Q: What is the target, and where does the binder sit?

A: It is a DUF302 domain-containing protein from an unclassified Caballeronia. A nanobody is modelled against a site formed by helices and strands, where charged side chains mix with hydrophobic ones. Every structure and binding outcome here is predicted, not measured.

Q: The target sequence is: MTAHFVLKDFEGKRVELETEHSLETVLDRLRDACGKSSAGEIATLAQSARDSHAFEEKVKERCVGRSGFMIFGEFDHGAWLAIYGIRRPTVRVILGNPLIAITMMKLDVTAGLFAPVELLLSQRSLGSGTTAVYVRPSSLICTTENSDLRAAAVALDAKLAKLVLELCS

The starting nanobody is: QVQLQESGGGLVQPGGSLRLSCAASGDISSIFVMGWYRQSPGKQRELVATITDEGVAEHVYSVKGRFTISRENAKNAWYLQMNSLKPEDTGVYYCHALLKSGRRSWGQGTQVTVSS

Folding the sequences together gives this model.
């Protein structure tokens, strides 16, 4: 059977929010609001759990912060941009929750391309303060007509918007 | 541009209820997320609840189960139903719009006082 490509167009909705708070303050708030985990820890919990209920209990207990999210990683772009003369502290944060992701992935596993979600925090180019940037998850995930998938994805949209608005308060 | 006007604040006894209203005018279609914030004396302004342009509401933990944010599309109005009010809910409540441009718009605030 010959391989072929299937192309699916979608229109992402990019969100940019500015705050007077410093990048350090916003990032500290994010770390405080979220748990912390790794793909390895989630895999280990899944392998050791008797069933999905036990897995979900362990994830809630160990990994989920009050925001409903955990941080999987932080990428400090600012550290290397400085070599190119770009003096803009910039951090990309990967965050999510498998208990949220399953609400979408049980309907379409390709939603996993966009779960966990991403948040970019960058010092503003003029003055102090921070720009928070992300793409609305439903605009990335909902490439077909599936109302249950859309409902789950828009619920994630709301959780992420709430978090970002809290960080930028 | 979007203009916001709050109403419905007042004095209420502990355990009582109030319903705050936020009327919006101007470019309503530009609203991405509506929210309610509050500021208690001597404290920073804090988020209370949000509702997205898709109609999905979220509430902070301290008010979950007691407060409900909602929208009435026909009137371009948003509400905060506040039940089981406590003295610690006292503060100035602000309606807030996050616009699709990333800009923020605030109302003038309405005082809520919970006291015997």
């Amino acid at each position: 059977m010959t391989a072929h490509f299937v192309l699916k167009d979608f229109e992402g909705k990019r969100v940019e929010l500015e705050t007077e708070h410093s990048l350090e303050t916003v990032l500290d708030r994010l770390r405080d609001a979220c748990g912390k985990s790794s793909a390895g820890e989630i895999a280990t919990l899944a392998q050791s759990a008797r069933d999905s209920h036990a897995f979900e209990e362990k994830v809630k207990e160990r990994c989920v912060g009050r925001s409903g999210f955990m941080i999987f990683g932080e990428f400090d772009h600012g550290a290397w941009l400085a070599i190119y003369g770009i003096r803009r502290p910039t951090v990309r944060v990967i965050l999510g929750n498998p208990l949220i992701a399953i609400t979408m992935m049980k309907l379409d596993v390709t939603a996993g391309l966009f779960a966990p979600v991403e948040l970019l925090l960058s010092q503003r180019s003029l003055g102090s303060g921070t720009t928070a940037v992300y793409v609305r998850p439903s605009s990335l995930i909902c490439t077909t007509e599936n109302s249950d998938l859309r409902a789950a994805a828009v619920a994630l949209d709301a959780k992420l918007a709430k978090l970002v608005l809290e960080l930028c308060s | 541009q979007v203009q916001l006007q709050e109403s419905g604040g007042g004095l209420v006894q502990p355990g009582g209820s109030l319903r705050l209203s936020c009327a919006a005018s101007g470019d309503i279609s530009s609203i991405f997320v509506m929210g309610w914030y509050r500021q208690s004396p001597g404290k920073q302004r804090e988020l209370v609840a949000t509702i997205t342009d898709e109609g999905v509401a979220e509430h902070v933990y301290s008010v979950k189960g007691r407060f409900t944010i909602s929208r009435e599309n026909a009137k371009n109005a948003w509400y905060l139903q506040m039940n089981s009010l406590k003295p610690e809910d006292t503060g100035v409540y602000y309606c807030h719009a996050l616009l699709k441009s990333g800009r923020r718009s605030w109302g003038q605030g309405t005082q809520v006082t919970v006291s015997s």

How do they meet?

A: Numbering runs sequentially along each chain, not by an antibody scheme. The binder's CDR2 loop lies along the target helix carrying Arg150, Val154, Ala158 and Lys159. CDR1 and CDR3 reach the target's strands at Val15 and Leu17. Each variant is made from, and compared with, the best design so far, called the reference.

Q: What do Phe32Ser, Thr50Leu and His96Asn do together?

A: They are predicted to be very harmful. In CDR1, Phe32 rests against target Val15 and Arg136, while binder Thr50 and His96 only graze the target. The variant has no reliable pose. Losing the ring may matter, but no swap is isolated.

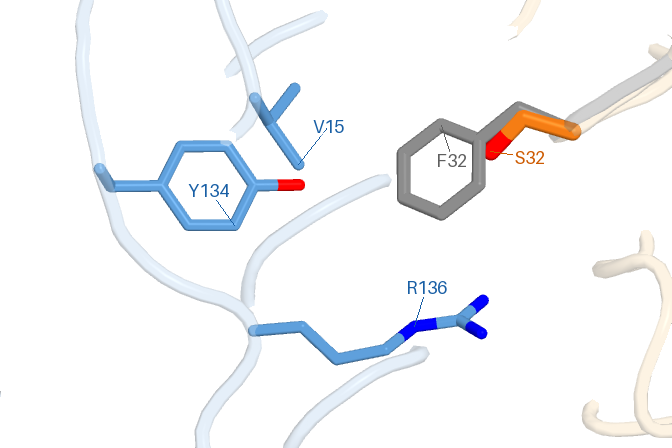
Phe32Ser is overlaid on the reference pose, with the old side chain gray, the new one orange, and target Val15, Tyr134 and Arg136 blue. In every panel, a dashed line is a polar contact in that particular model; only those that persist from model to model count as bonds in the text.

Q: What about Glu54Asp?

A: It is expected to hurt badly. Glu54 in CDR2 forms a salt bridge with target Arg150 and touches Val154. Aspartate keeps the charge but is one carbon shorter, which may fit poorly in this version of the loop; no dependable pose emerges to show why.

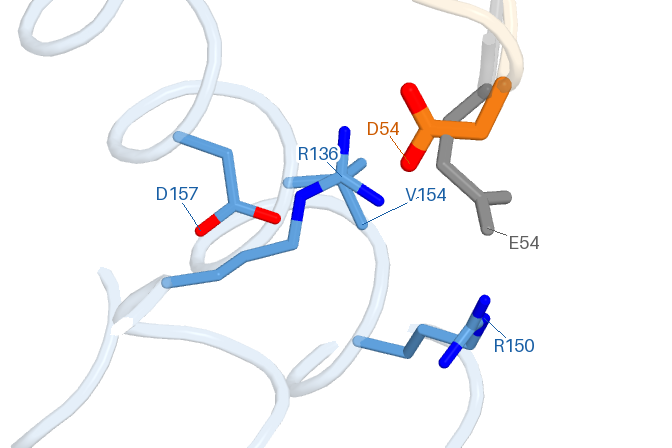
Glu54Asp is overlaid near target Arg136, Arg150, Val154 and Asp157.

Q: And Glu54Asp with Gly55Asp and Arg104Gln?

A: This set is predicted to improve binding and becomes the reference. Asp54 now pairs with target Arg136 as well as Arg150 and still touches Val154, though it lies near the like-charged target Asp157. Binder position 55 makes no lasting contact before or after. In CDR3, Gln104 stays against target Leu17, but the backbone hydrogen bond moves from target Cys168 to Glu18. Since Glu54Asp alone fares badly, one or both companions apparently make the difference.

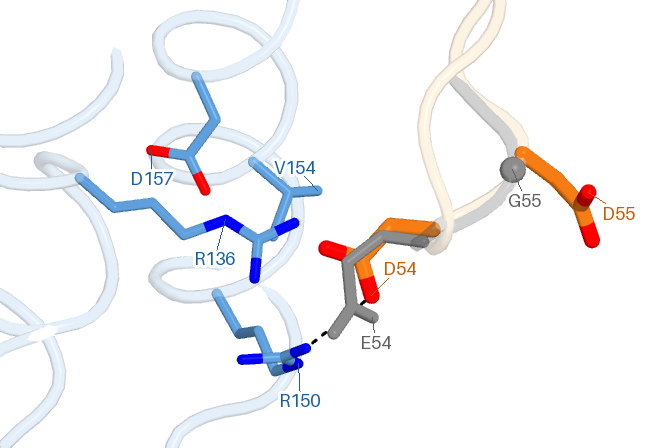
Glu54Asp and Gly55Asp appear with target Arg136, Arg150, Val154 and Asp157.

Q: How does Glu58Asp fare?

A: It is predicted to impair binding severely. Glu58 in CDR2 lies across target Ala158, Lys159 and Lys162, making a salt bridge to Lys159. The variant cannot be placed confidently, perhaps because a shorter acid cannot supply both the packing and the charge pair.

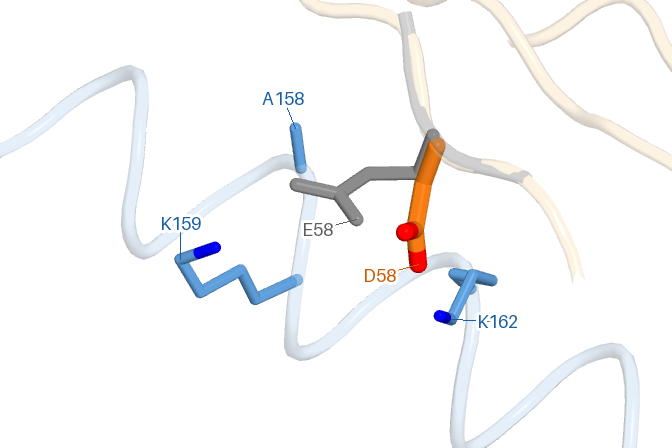
Glu58Asp is overlaid beside target Ala158, Lys159 and Lys162.

Q: What happens with Asp53His, Asp54Tyr and His59Tyr?

A: They are expected to hurt greatly. The two CDR2 acids engage target Arg136 and Arg150 between them, and losing those charges plausibly explains the uncertain pose. His59 bonds to target Lys162 through its backbone, which tyrosine could in principle also do.

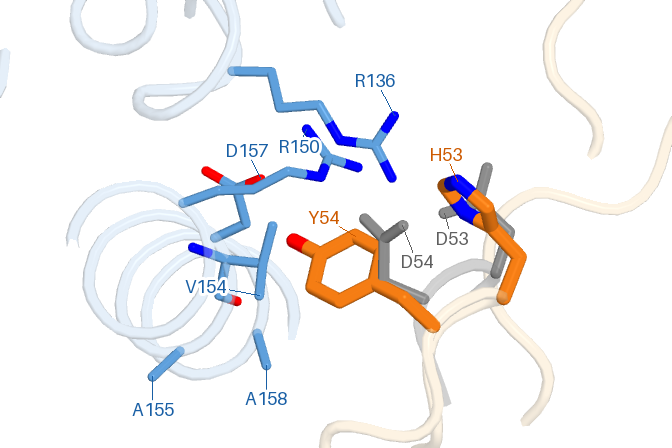
Asp54Tyr and Asp53His are overlaid near target Arg136, Arg150 and Val154.

Q: And Val56Ile, Glu58Gly and Gly102Arg?

A: The trio is predicted to be very harmful. Val56 in CDR2 nestles against target Val154 and Ala158, while Gly102 in CDR3 brushes target Glu16. Glycine at 58 removes the side chain that pairs with target Lys159, but without a credible pose the blame cannot be divided.

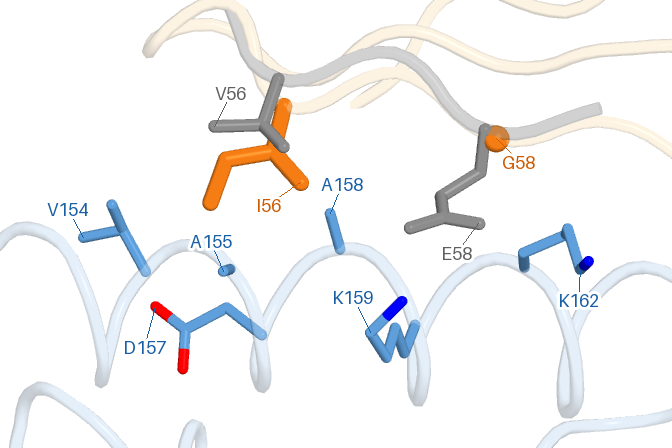
Glu58Gly and Val56Ile are overlaid by target Val154, Ala158, Lys159 and Lys162.

Q: What of Asp54Tyr with Gly102Pro?

A: Binding is predicted to be badly impaired. Tyrosine cannot reproduce Asp54's two salt bridges, and proline restricts a backbone that glycine leaves flexible. Either could account for the unsettled pose.

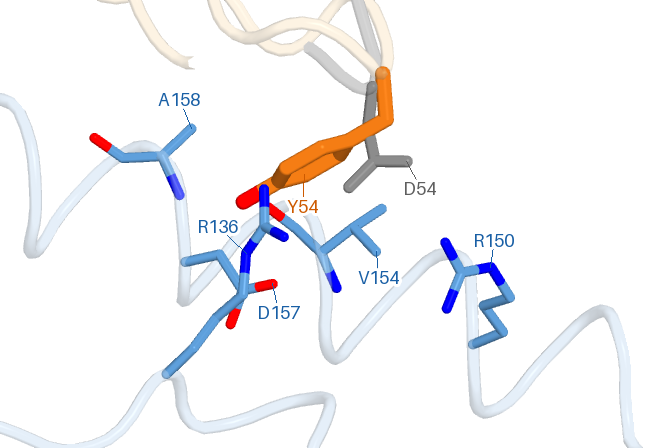
Asp54Tyr is overlaid near target Arg136, Arg150 and Val154.

Q: How about Val56Ile with Gly102Asn?

A: This pair is expected to hurt considerably, and it yields no trustworthy pose. Isoleucine's extra carbon might crowd target Val154 and Ala158, or asparagine might disturb CDR3.

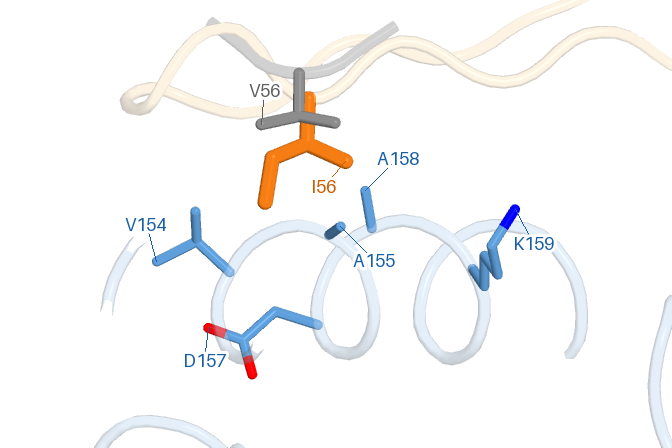
Val56Ile is overlaid beside target Val154, Ala155 and Ala158.

Q: What do Thr50Gln and Asp53Trp give?

A: They are predicted to be highly harmful. Thr50 in CDR2 only skims target Lys162 and Leu165, whereas Asp53 pairs with target Arg136. Replacing that acid with a bulky neutral ring is a plausible cause, though the new contacts are unresolved.

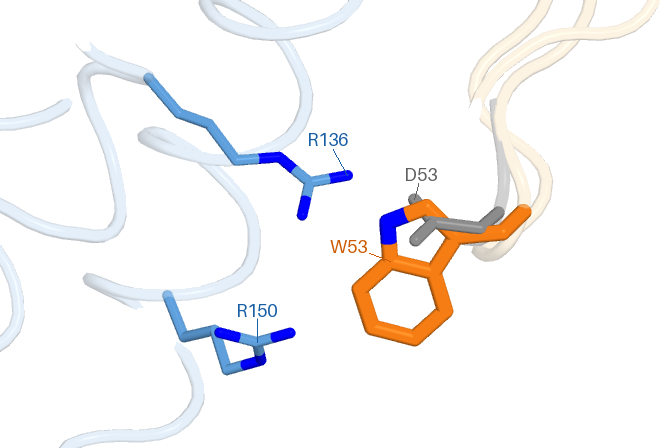
Asp53Trp is overlaid near target Arg136 and Arg150.

Q: And Phe32Leu, Thr50Ile and Asp53Ile?

A: These are expected to hurt severely, leaving no convincing pose. Target Arg136 loses both an aromatic neighbour and an acidic partner, and aliphatic side chains probably replace neither well.

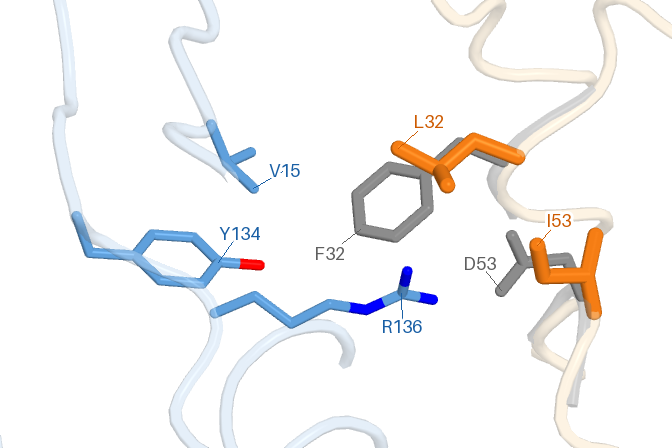
Phe32Leu and Asp53Ile are overlaid by target Val15, Tyr134 and Arg136.

Q: What about Phe32Tyr?

A: It is predicted to be helpful and joins the reference. The ring still lies against target Val15 and Arg136, and Tyr32 adds a hydrogen bond to target Tyr134. The hydroxyl is the only chemical change, so the gain probably comes from adding a polar contact while preserving the packing.

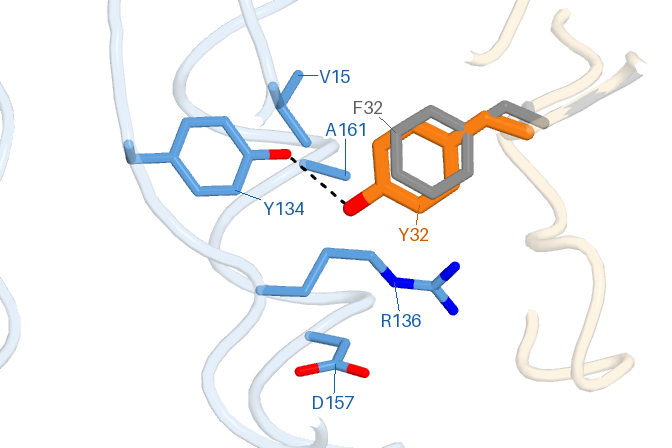
Phe32Tyr appears with target Val15, Tyr134 and Arg136.

Q: How does Ile28Val fare?

A: It is predicted to be harmless but brings no clear gain, so the reference keeps Ile28. Neither side chain at this CDR1 position holds a steady contact with the target.

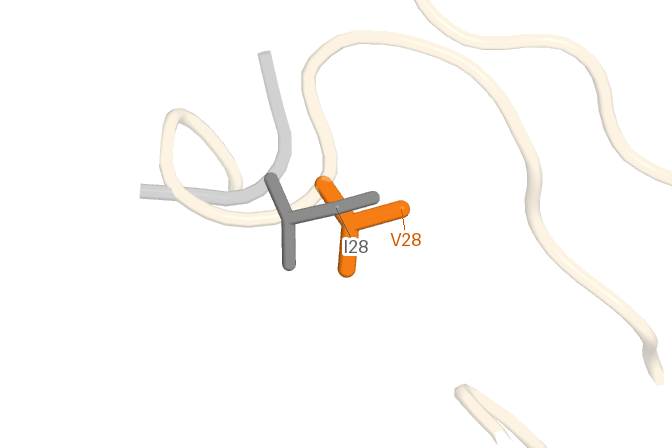
Ile28Val is shown with no target residue close enough to draw.

Q: What happens with Tyr32Met, Thr52Asn and Asp54Asn?

A: They are predicted to impair binding sharply. Methionine lacks Tyr32's ring and hydroxyl, and asparagine lacks Asp54's charge. Thr52 in CDR2 normally sits against target Ala158. With the pose in doubt, any of the three could contribute.

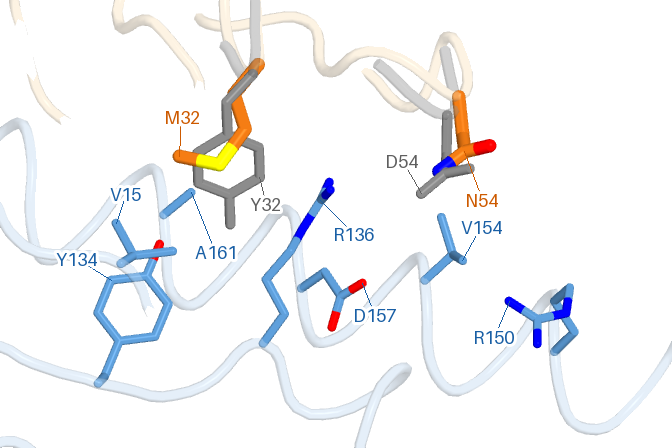
Tyr32Met and Asp54Asn appear with target Val15, Tyr134, Arg136 and Arg150.

Q: And Ala57Pro with Lys100Asn?

A: The pair is expected to help, and both swaps enter the reference. Position 57 in CDR2 has no persistent target contact either way. In CDR3, Lys100 grazes target Arg14, and Asn100 grazes both Arg14 and Arg136. These contacts do not explain the gain. Proline might steady the loop, or removing lysine might ease repulsion near the arginines.

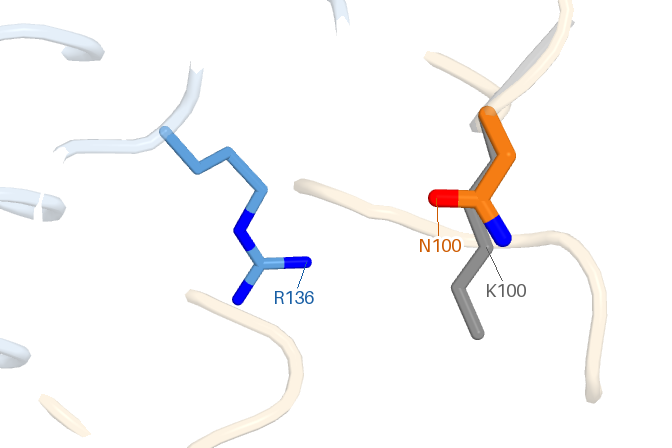
Lys100Asn appears beside target Arg136.

Q: What do Tyr32Trp, Asp54Leu and Leu98Phe do?

A: They are predicted to be very harmful. The swaps remove Tyr32's hydroxyl and Asp54's charge and enlarge Leu98, a CDR3 residue now in light contact with target Leu17 and Leu165. Lost polar contacts or crowding could explain why no firm pose results.

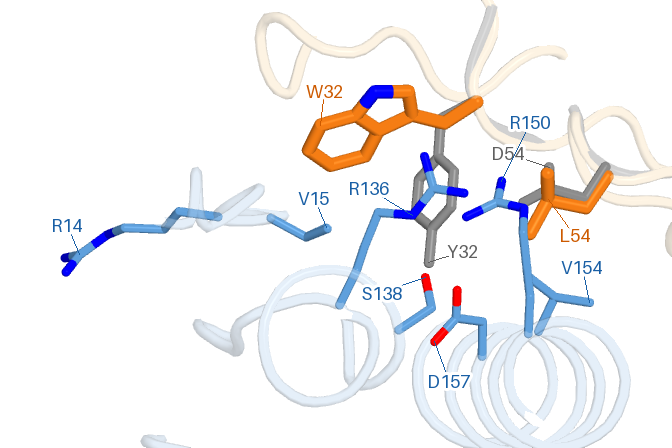
Tyr32Trp and Asp54Leu are overlaid near target Val15, Arg136, Arg150 and Val154.

Q: How about Tyr32Gly, Asp53Glu and Leu98Trp?

A: This variant is expected to hurt badly, and its placement is unreliable. Glycine removes Tyr32's packing altogether, glutamate lengthens the acid facing target Arg136, and tryptophan adds bulk. Their separate effects are unknown.

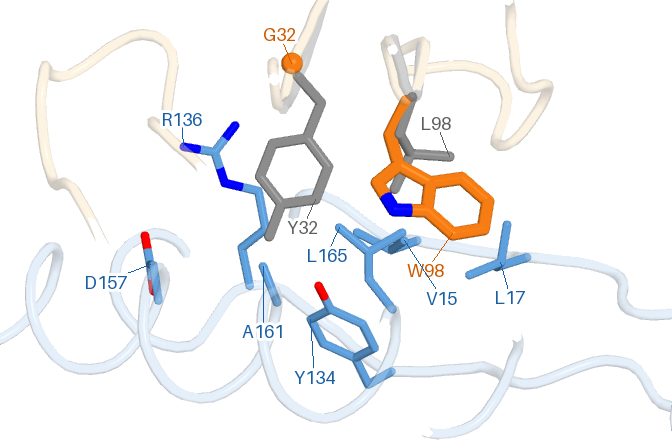
Tyr32Gly and Leu98Trp are overlaid by target Val15, Leu17, Tyr134 and Leu165.

Q: What of Asp54Met, Glu58Gln and Gly102Asn?

A: Together they are predicted to impair binding greatly. Two acids serving target Arg136, Arg150 and Lys159 become neutral, which may explain the lack of a clear pose, although the binder also loses Gly102.

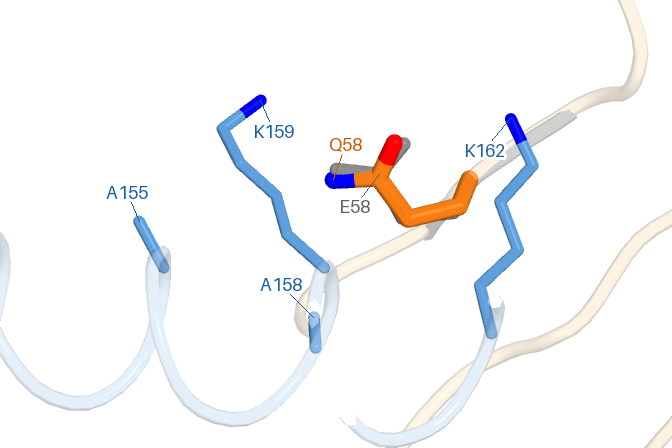
Glu58Gln is overlaid beside target Ala158, Lys159 and Lys162.

Q: And Gly102Ile?

A: Even alone, it is predicted to be very harmful. Gly102 only brushes target Glu16 and Leu17, yet the variant finds no reliable pose. The loop may need glycine's small size or backbone freedom, which fits the poor results of every variant replacing it.

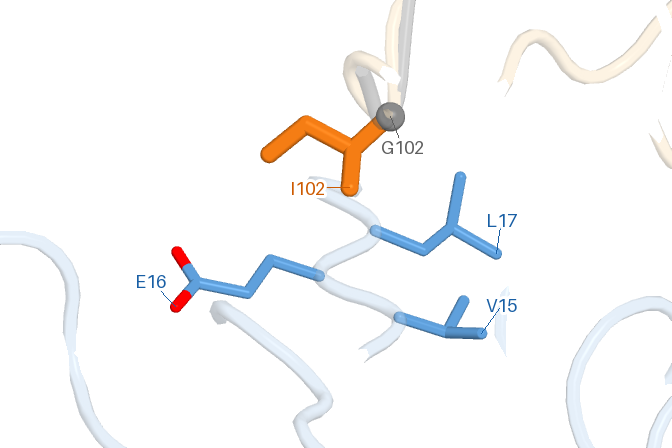
Gly102Ile is overlaid near target Val15, Glu16 and Leu17.

Q: Which design comes out best?

A: The one carrying Phe32Tyr, Glu54Asp, Gly55Asp, Ala57Pro, Lys100Asn and Arg104Gln. It is predicted to bind far better than the start, with moderate confidence in its interface.

Its sequence is: QVQLQESGGGLVQPGGSLRLSCAASGDISSIYVMGWYRQSPGKQRELVATITDDDVPEHVYSVKGRFTISRENAKNAWYLQMNSLKPEDTGVYYCHALLNSGRQSWGQGTQVTVSS

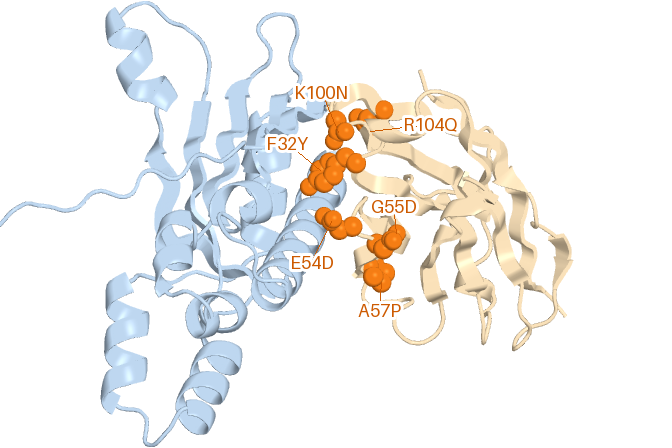
The whole final complex shows the target in pale blue, the binder in pale orange, and side chains differing from the start as orange spheres.

Q: What does this target want from a binder?

A: The predictions favor an acidic CDR2: Asp53 and Asp54 for target Arg136 and Arg150, and the longer Glu58 for target Lys159. Asp54 is favored in the company of Asp55 and Gln104, not as a lone swap. Binder Tyr32 supplies a ring for target Val15 and Arg136 and a hydrogen bond to Tyr134. Compact Thr52 and Val56 cover the target helix, Gln104 meets the strand, and Pro57 with Asn100 is favored as a pair.

The predictions argue against shortening Glu58 or putting a bulky residue in place of Gly102. Removing the CDR2 acids or the ring at 32, or enlarging Val56 or Leu98, also looks unfavorable, though that evidence comes only from combined swaps.